# A nanobody on the helical face of an ATP cone domain

An arginine stands among acidic and hydrophobic neighbours on a helix of the target, an ATP cone domain-containing protein from Clostridiaceae. The binder is a nanobody, numbered sequentially along its chain. None of the designs has been made or tested: all structures and binding effects are computed.

Target sequence: MKVIKRDGRTQEFDISKIMVSIERSSDDAGNPMTSSDILNVSEDIKNKIWKDFKNKVGYNDIRNIVIEELTNAGFESVSKAYESQ

Starting binder: QVQLVESGGGLVQAGGSLRLSCAASGSISSILSMGWYRQAPGKQREVVATSASDEPPRYADSVKGRFTISRDNDKNTVDLQMNNLKPEDTADYYCRALVQLSSRSYGLYWGQGTQVTVSS

Predicted structure:
């Protein structure tokens, strides 16, 4: 899976960058997510990306999926923190 | 699989300094982030300082300019230099690490904590 950056360049999809971003957003929201919550939501995000995209995904599509999956998992405060970044 | 061990906590007078250290051991492919969190009695656990790859350190506003986080990727350690300590810094301090275990496996681990008490 390739990620299309704003400048049109591509890089390999790296779930670890999403995990770090969620960790920070949870920290900013007062740490509502457990270790399992961060790992499980990250796996759900990866699975959604592979389901909805064939071989490439845009930065904004990833961002929208992260916001949706955090909200659907019941972490609205974390989703808002992530969105403000 | 992975174990985090904190050290360096103790009793110190206000205005003093302490250095906390956290060592990660076990089967680790890479460390994505490490950080320090604290929990004072009757309060929620809060982030103190974090270090992630390819990014500058982040600090809670209450500790900026007084605390410095540093990582040693060769030793898989993260340290917290705490200067000009205040009674409100009194808490249990916890290390946390987000690690890659294999090409497709990740883990998030907490240490057991080290107590810091700052007397007035």
């Amino acid at each position: 899976m390739k990620v299309i950056k704003r400048d049109g360049r591509t890089q390999e999809f790296d779930i670890s960058k999403i995990m770090v971003s969620i960790e920070r957003s949870s920290d900013d929201a007062g740490n509502p997510m457990t270790s399992s919550d961060i790992l499980n939501v990250s796996e759900d995000i990866k699975n959604k990306i592979w389901k909805d995209f064939k071989n490439k995904v845009g930065y904004n599509d990833i961002r929208n999926i992260v916001i949706e999956e955090l909200t659907n998992a019941g972490f609205e405060s974390v989703s808002k923190a992530y969105e403000s970044q | 699989q992975v174990q985090l061990v904190e050290s360096g906590g103790g009793l110190v007078q206000a205005g003093g300094s302490l250095r906390l250290s956290c060592a990660a051991s076990g089967s680790i492919s890479s460390i994505l982030s490490m950080g320090w969190y604290r929990q004072a009695p009757g309060k929620q656990r809060e982030v103190v300082a974090t270090s992630a790859s390819d990014e500058p350190p982040r600090y809670a506003d209450s500790v900026k300019g007084r605390f410095t986080i540093s990582r040693d990727n060769d030793k898989n350690t993260v340290d917290l230099q705490m200067n000009n300590l205040k009674p409100e810094d009194t808490a249990d301090y916890y290390c946390r690490a987000l690690v890659q275990l294999s090409s497709r496996s990740y883990g998030l681990y907490w240490g057991q904590g080290t107590q810091v008490t700052v007397s007035s």

That arginine is the target's R24. It shares a helical stretch with M19, V20, E23 and D27, while S35, I38 and L39 lie on another helix. Each round changes the running best, initially the starting binder.

## The patch around target M19

Round 1 changes P to D at position 56 (CDR2) and L to E at position 98 (CDR3). With these changes, predicted binding comes out far weaker than for the running best. Binder P56 has no steady contact, but L98 rests against target M19, V20 and E23. The variant has no reliable pose, though a carboxylate would plausibly suit this greasy, partly acidic spot poorly.

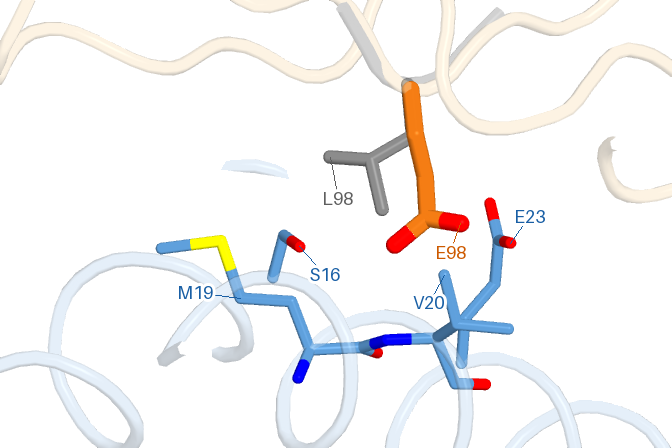
L to E at position 98, overlaid on the earlier pose near target M19, V20 and E23, with the old side chain gray, the new one orange and target residues blue. Only one of the repeated predictions is pictured each time, with dashes for its possible hydrogen bonds; only those that persist from model to model count as bonds in the text.

Round 2 changes L to S at position 32 and S to R at position 33, both in CDR1, and L to W at position 98. Introducing them sharply lowers predicted affinity. Originally, binder L32 touches target S16 and binder S33 hydrogen-bonds to target E23. The larger residues may crowd the interface, but no dependable pose shows this.

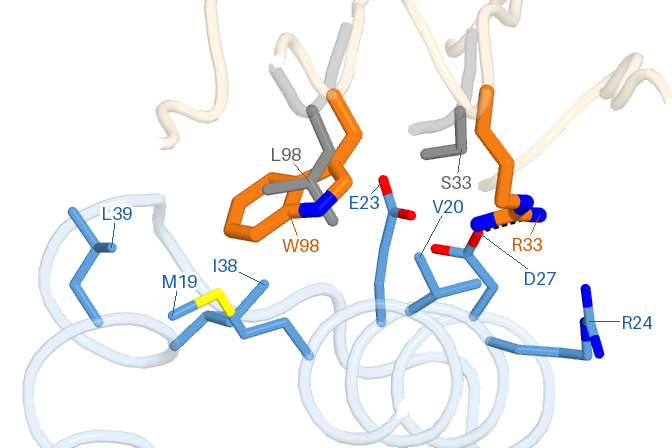
L to W at position 98 and S to R at position 33, near target M19, V20 and E23.

Round 3 changes E to G at position 55 (CDR2), L to E at position 98 and L to K at position 108 (CDR3). The modelled interface is plausibly much less stable. Binder E55 gives up its salt bridge to target R24, and charges replace both leucines, including L108, which lies against target S35 and I38. The pose is too uncertain to apportion blame.

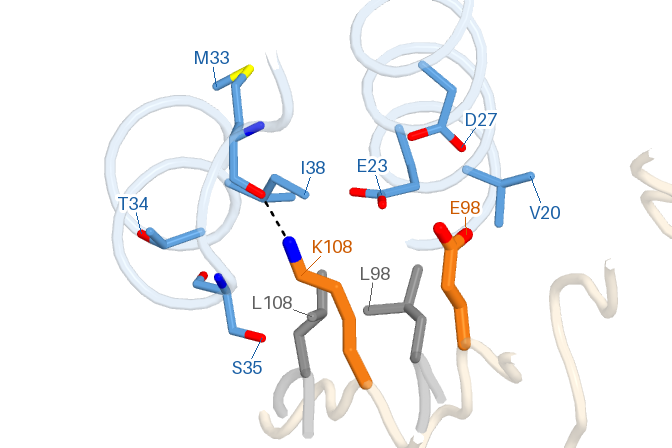
L to K at position 108 and L to E at position 98, near target V20, E23, S35 and I38.

Round 4 changes L to W at position 98 and R to Y at position 104 (CDR3). Carrying both, the nanobody is probably a far weaker binder in the prediction. W98 keeps target M19 but trades V20 and E23 for S35, I38 and L39, perhaps because it is too large for leucine's place. Y104 removes a positive charge near target K46 but makes no steady contact.

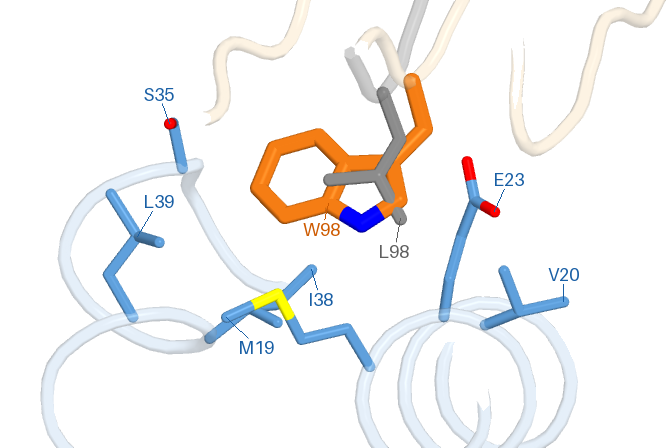
L to W at position 98, among target M19, V20, S35, I38 and L39.

## The two flanks and the acidic centre

Round 5 changes E to F at position 55. Predicted binding comes out stronger, and this becomes the running best. The salt bridge to target R24 gives way to packing against K17, V20 and R24, and binder P56 gains a backbone hydrogen bond to R24. Lysine and arginine have long hydrocarbon stems, and covering them with a ring may be worth more than an exposed ion pair.

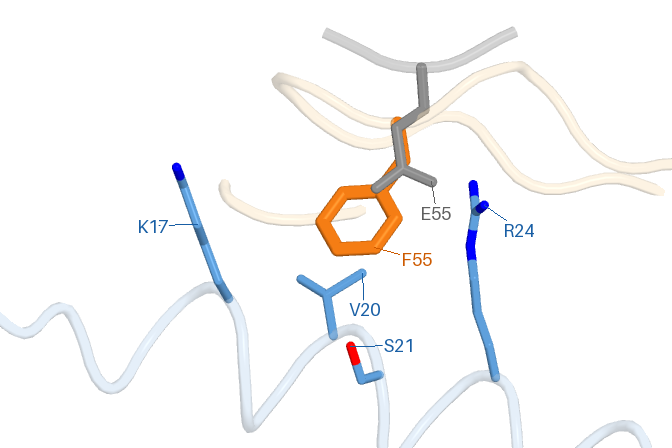
E to F at position 55, beside target K17, V20 and R24.

Round 6 changes L to I at position 108. Introducing it keeps predicted affinity about level, so leucine stays. Isoleucine retains target S35 and I38 and reaches L39, but loses the backbone hydrogen bond to S35, possibly an even trade.

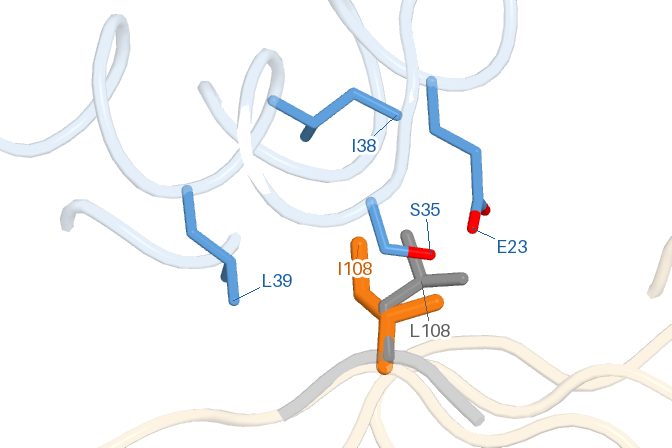
L to I at position 108, beside target S35, I38 and L39.

Round 7 changes S to H at position 33, S to E at position 51 (CDR2) and R to Y at position 96 (CDR3). The computed interface is plausibly far less stable, with no trustworthy pose. In the running best, binder S51 only grazes target R24, while binder S33 bonds to target E23 and R96 forms salt bridges with E23 and D27. Disturbing these partners of the acidic centre is a likely cost.

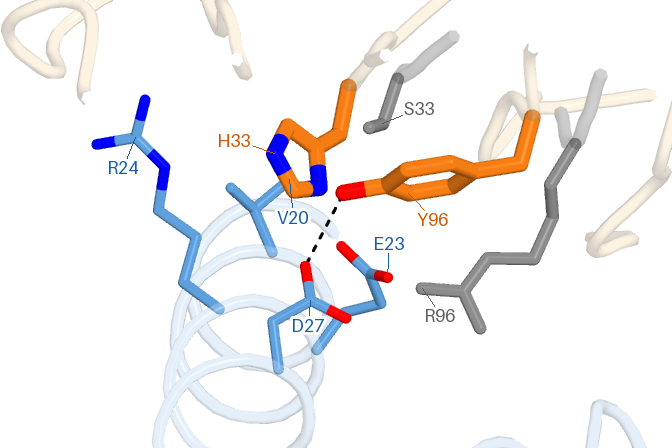
S to H at position 33 and R to Y at position 96, near target E23 and D27.

Round 8 changes S to V at position 33 and L to Y at position 108. This variant is predicted to be a much weaker binder. V33 touches target V20 but cannot hydrogen-bond to E23, and Y108 reaches L39 while losing the backbone bond to S35. Binder R96 gains a bond to S35 but loses its bridge to D27, and framework Y37 stops packing there. Polar pairing seems to suffer, through either change or both.

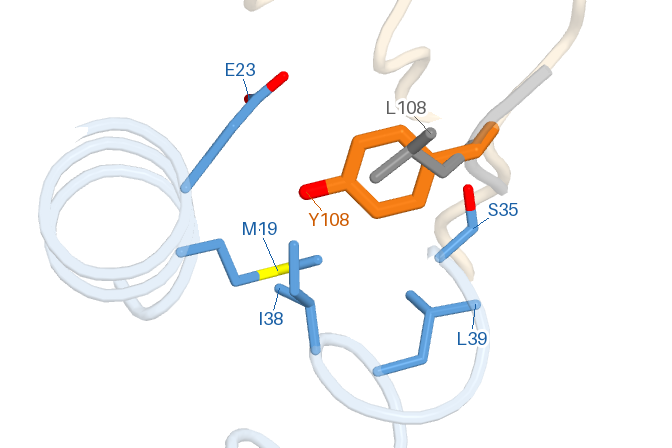
L to Y at position 108, near target E23, S35, I38 and L39.

Round 9 changes R to H at position 96, Y to F at position 106 (CDR3) and L to I at position 108. With these, modelled binding comes out weaker. F106 keeps tyrosine's contacts with target I15 and M19, and I108 alone is neutral in round 6. Suspicion therefore falls on H96, which hydrogen-bonds to target E23 but forms neither of arginine's salt bridges.

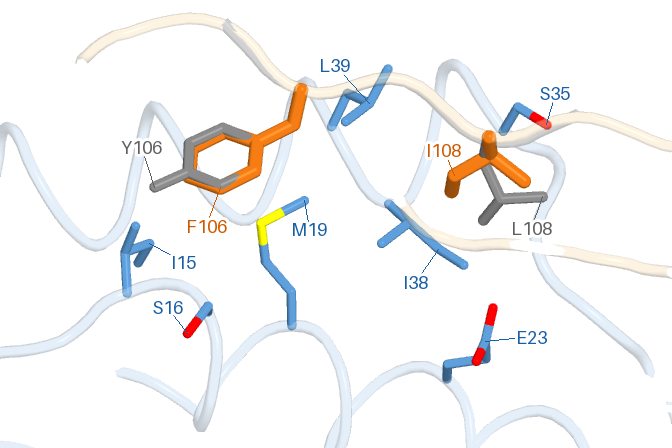
Y to F at position 106 and L to I at position 108, near target I15, M19, S35 and I38.

## Around target K17, R24 and D28

Round 10 changes D to Y at position 54 and R to L at position 58, both in CDR2, and Y to R at position 106. Introducing them greatly lowers predicted affinity. Y54 now lies against target K17 and V20, and L58 stays against R24 without the salt bridge to D28. R106 brings charge to target I15 and M19, which may be costly, and binder L108 loses its backbone bond to S35.

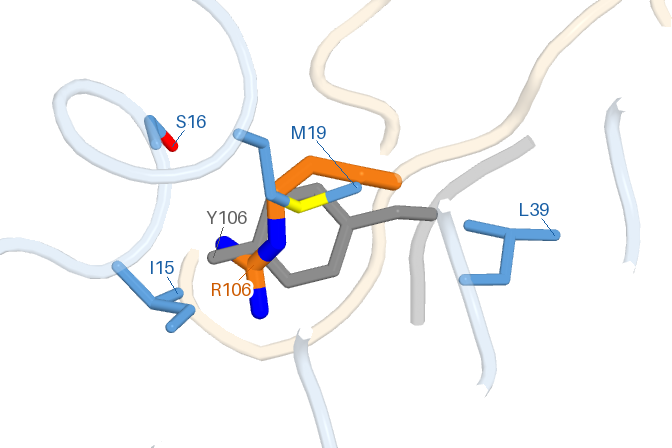
Y to R at position 106, beside target I15, S16 and M19.

Round 11 changes F to M at position 55. The predicted interface is plausibly less stable. Methionine keeps target V20 and R24 but misses K17, suggesting that the ring's breadth matters as well as its hydrophobicity.

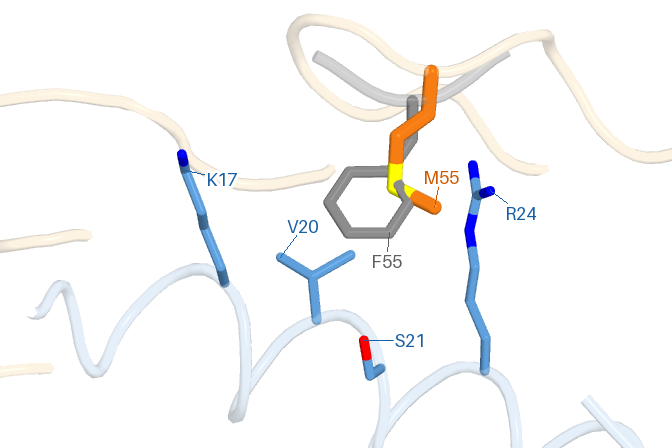
F to M at position 55, near target K17, V20 and R24.

Round 12 changes R to I at position 58. In the model, this is probably no different a binder from the running best, which stands. Isoleucine still leans on target R24. Losing the salt bridge to D28 may be offset by removing a positive charge beside R24.

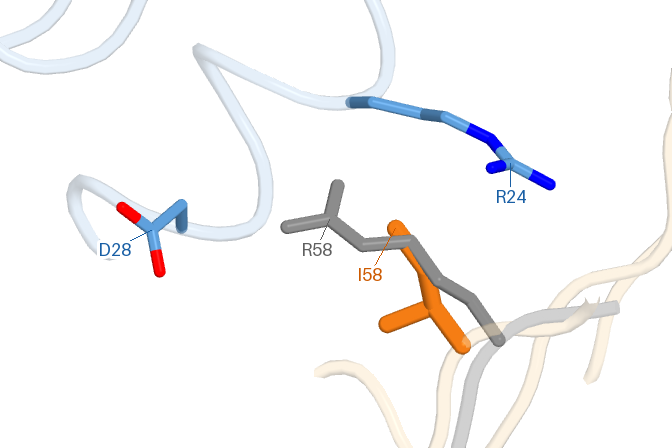
R to I at position 58, beside target R24 and D28.

Round 13 changes R to K at position 58, S to P at position 103 (CDR3) and L to F at position 108. Predicted binding comes out stronger, and all three are carried forward. K58 keeps the bridge to target D28 without the close like-charge approach to R24, which binder T50 now hydrogen-bonds. F108 spreads across target E23, S35, I38 and L39, while position 103 still has no steady contact. The gain survives R96 losing its bridge to D27 and L98 leaving V20, but no single change can claim it.

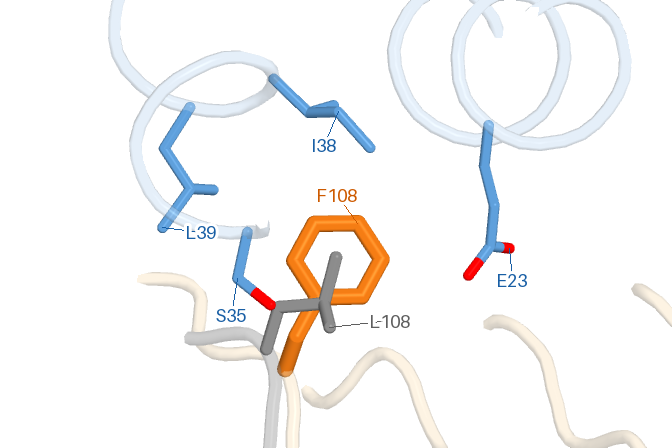
L to F at position 108, against target E23, S35, I38 and L39.

## The rim near target S16 and L39

Round 14 changes P to L at position 57 (CDR2) and F to Y at position 108. Introducing the pair lowers predicted affinity. Either residue at 57 only brushes target R24, but binder T50 loses its backbone bond to that arginine. Y108 no longer touches target E23, and its hydroxyl may sit poorly near I38 and L39.

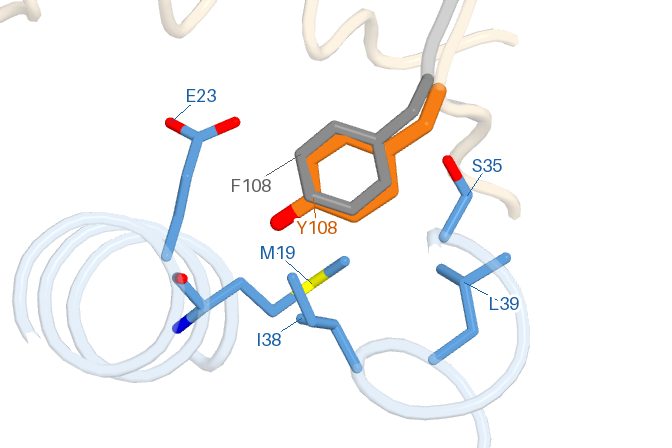
F to Y at position 108, near target E23, I38 and L39.

Round 15 changes D to Y at position 54. The modelled interface is plausibly less stable. In the running best, binder D54 forms a salt bridge with target K17. Tyrosine instead hydrogen-bonds to D14 and packs against S16 and K17, which apparently does not repay the lost bridge, the loosening of binder A52 from V20 and the loss of T50's backbone bond to R24.

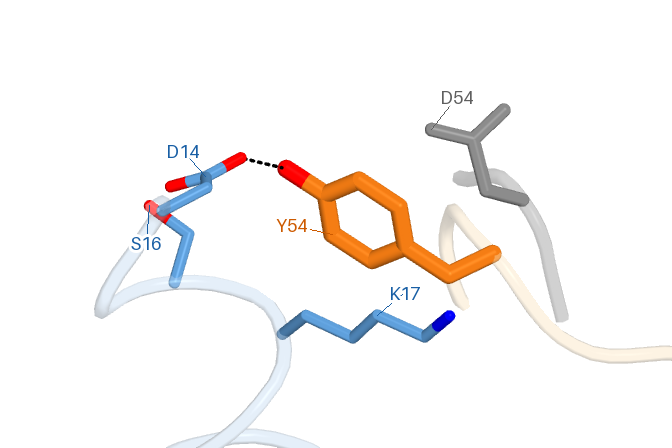
D to Y at position 54, beside target D14, S16 and K17.

Round 16 changes L to P at position 32 and P to L at position 57. Carrying both, the nanobody is probably a stronger binder in the prediction, and it becomes the running best. P32 keeps target S16, which binder L98 and Y106 now also touch, while L57 has no steady contact. Proline may settle CDR1, though the contacts do not establish this. Since L57 also appears in round 14, Y108 becomes the likelier liability there.

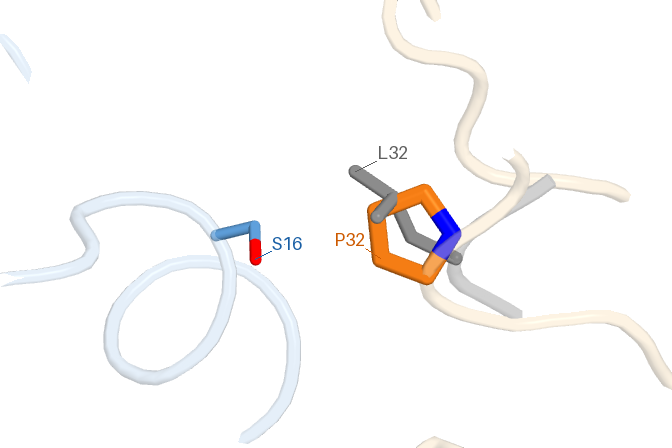
L to P at position 32, beside target S16.

Round 17 changes R to Y at position 96 and L to D at position 98. With these, computed binding comes out far weaker, and no credible pose emerges. Binder R96 can no longer bridge to target E23, and an acid replaces the leucine lying on S16 and M19. Both changes plausibly work against the local chemistry.

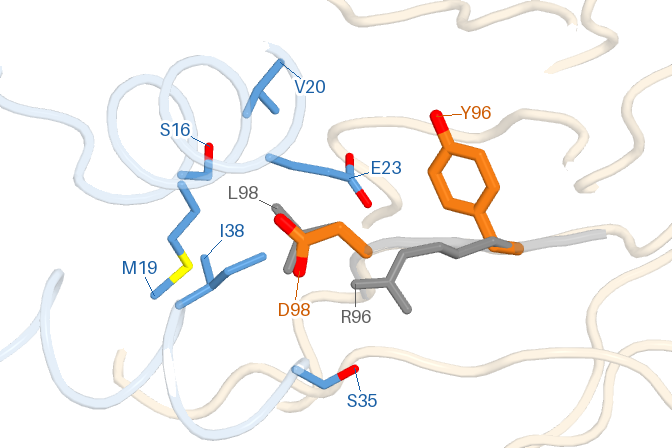
L to D at position 98 and R to Y at position 96, overlaid on the earlier pose near target S16, M19 and E23.

Round 18 changes S to R at position 30 (CDR1) and F to L at position 108. Introducing them leaves predicted affinity about the same, so neither is kept. Where serine has no steady contact, R30 forms a salt bridge with target D14 and a hydrogen bond to S16. L108 keeps S35, I38 and L39 but loses E23. The effects may cancel, or both may be small.

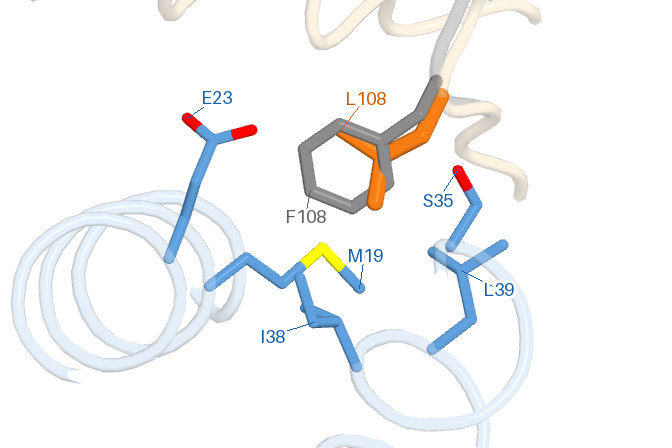
F to L at position 108, near target E23, S35, I38 and L39.

## What this target wants from a binder

The overall best is the design from round 16, carrying P32, F55, L57, K58, P103 and F108. Its modelled interface is confident, and it is predicted to bind far better than the starting nanobody.

Final binder: QVQLVESGGGLVQAGGSLRLSCAASGSISSIPSMGWYRQAPGKQREVVATSASDFPLKYADSVKGRFTISRDNDKNTVDLQMNNLKPEDTADYYCRALVQLSPRSYGFYWGQGTQVTVSS

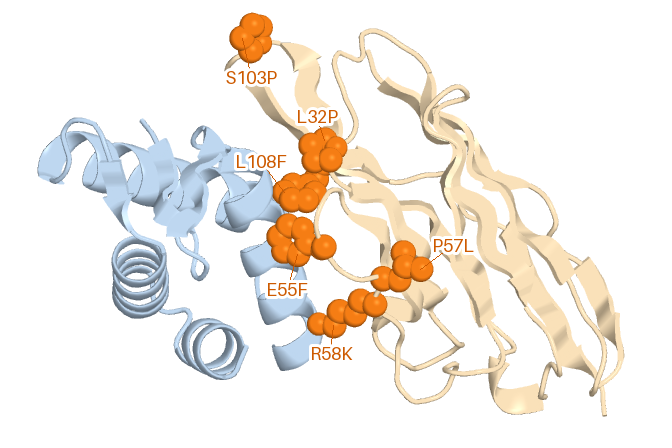
The whole final complex, with the target pale blue, the binder pale orange and side chains that differ from the start as orange spheres.

The predictions favor a broad aromatic ring at binder position 55, covering target K17, V20 and R24, beside an aspartate at 54 that pairs with K17. Single changes support both preferences. Position 58 is more tolerant, with lysine retaining the bridge to target D28.

Evidence from combined changes favors arginine at binder position 96 for target E23, leucine at 98 and an aromatic residue at 106 for the surface around M19, and a nonpolar F, L or I at 108 for I38 and L39. The best design also sets P32 against target S16 and framework Y37 and V47 against D27.

The predictions argue against charges at binder positions 98, 106 and 108, tryptophan at 98, tyrosine at 108, and replacing S33 or R96, although each is seen only alongside other changes.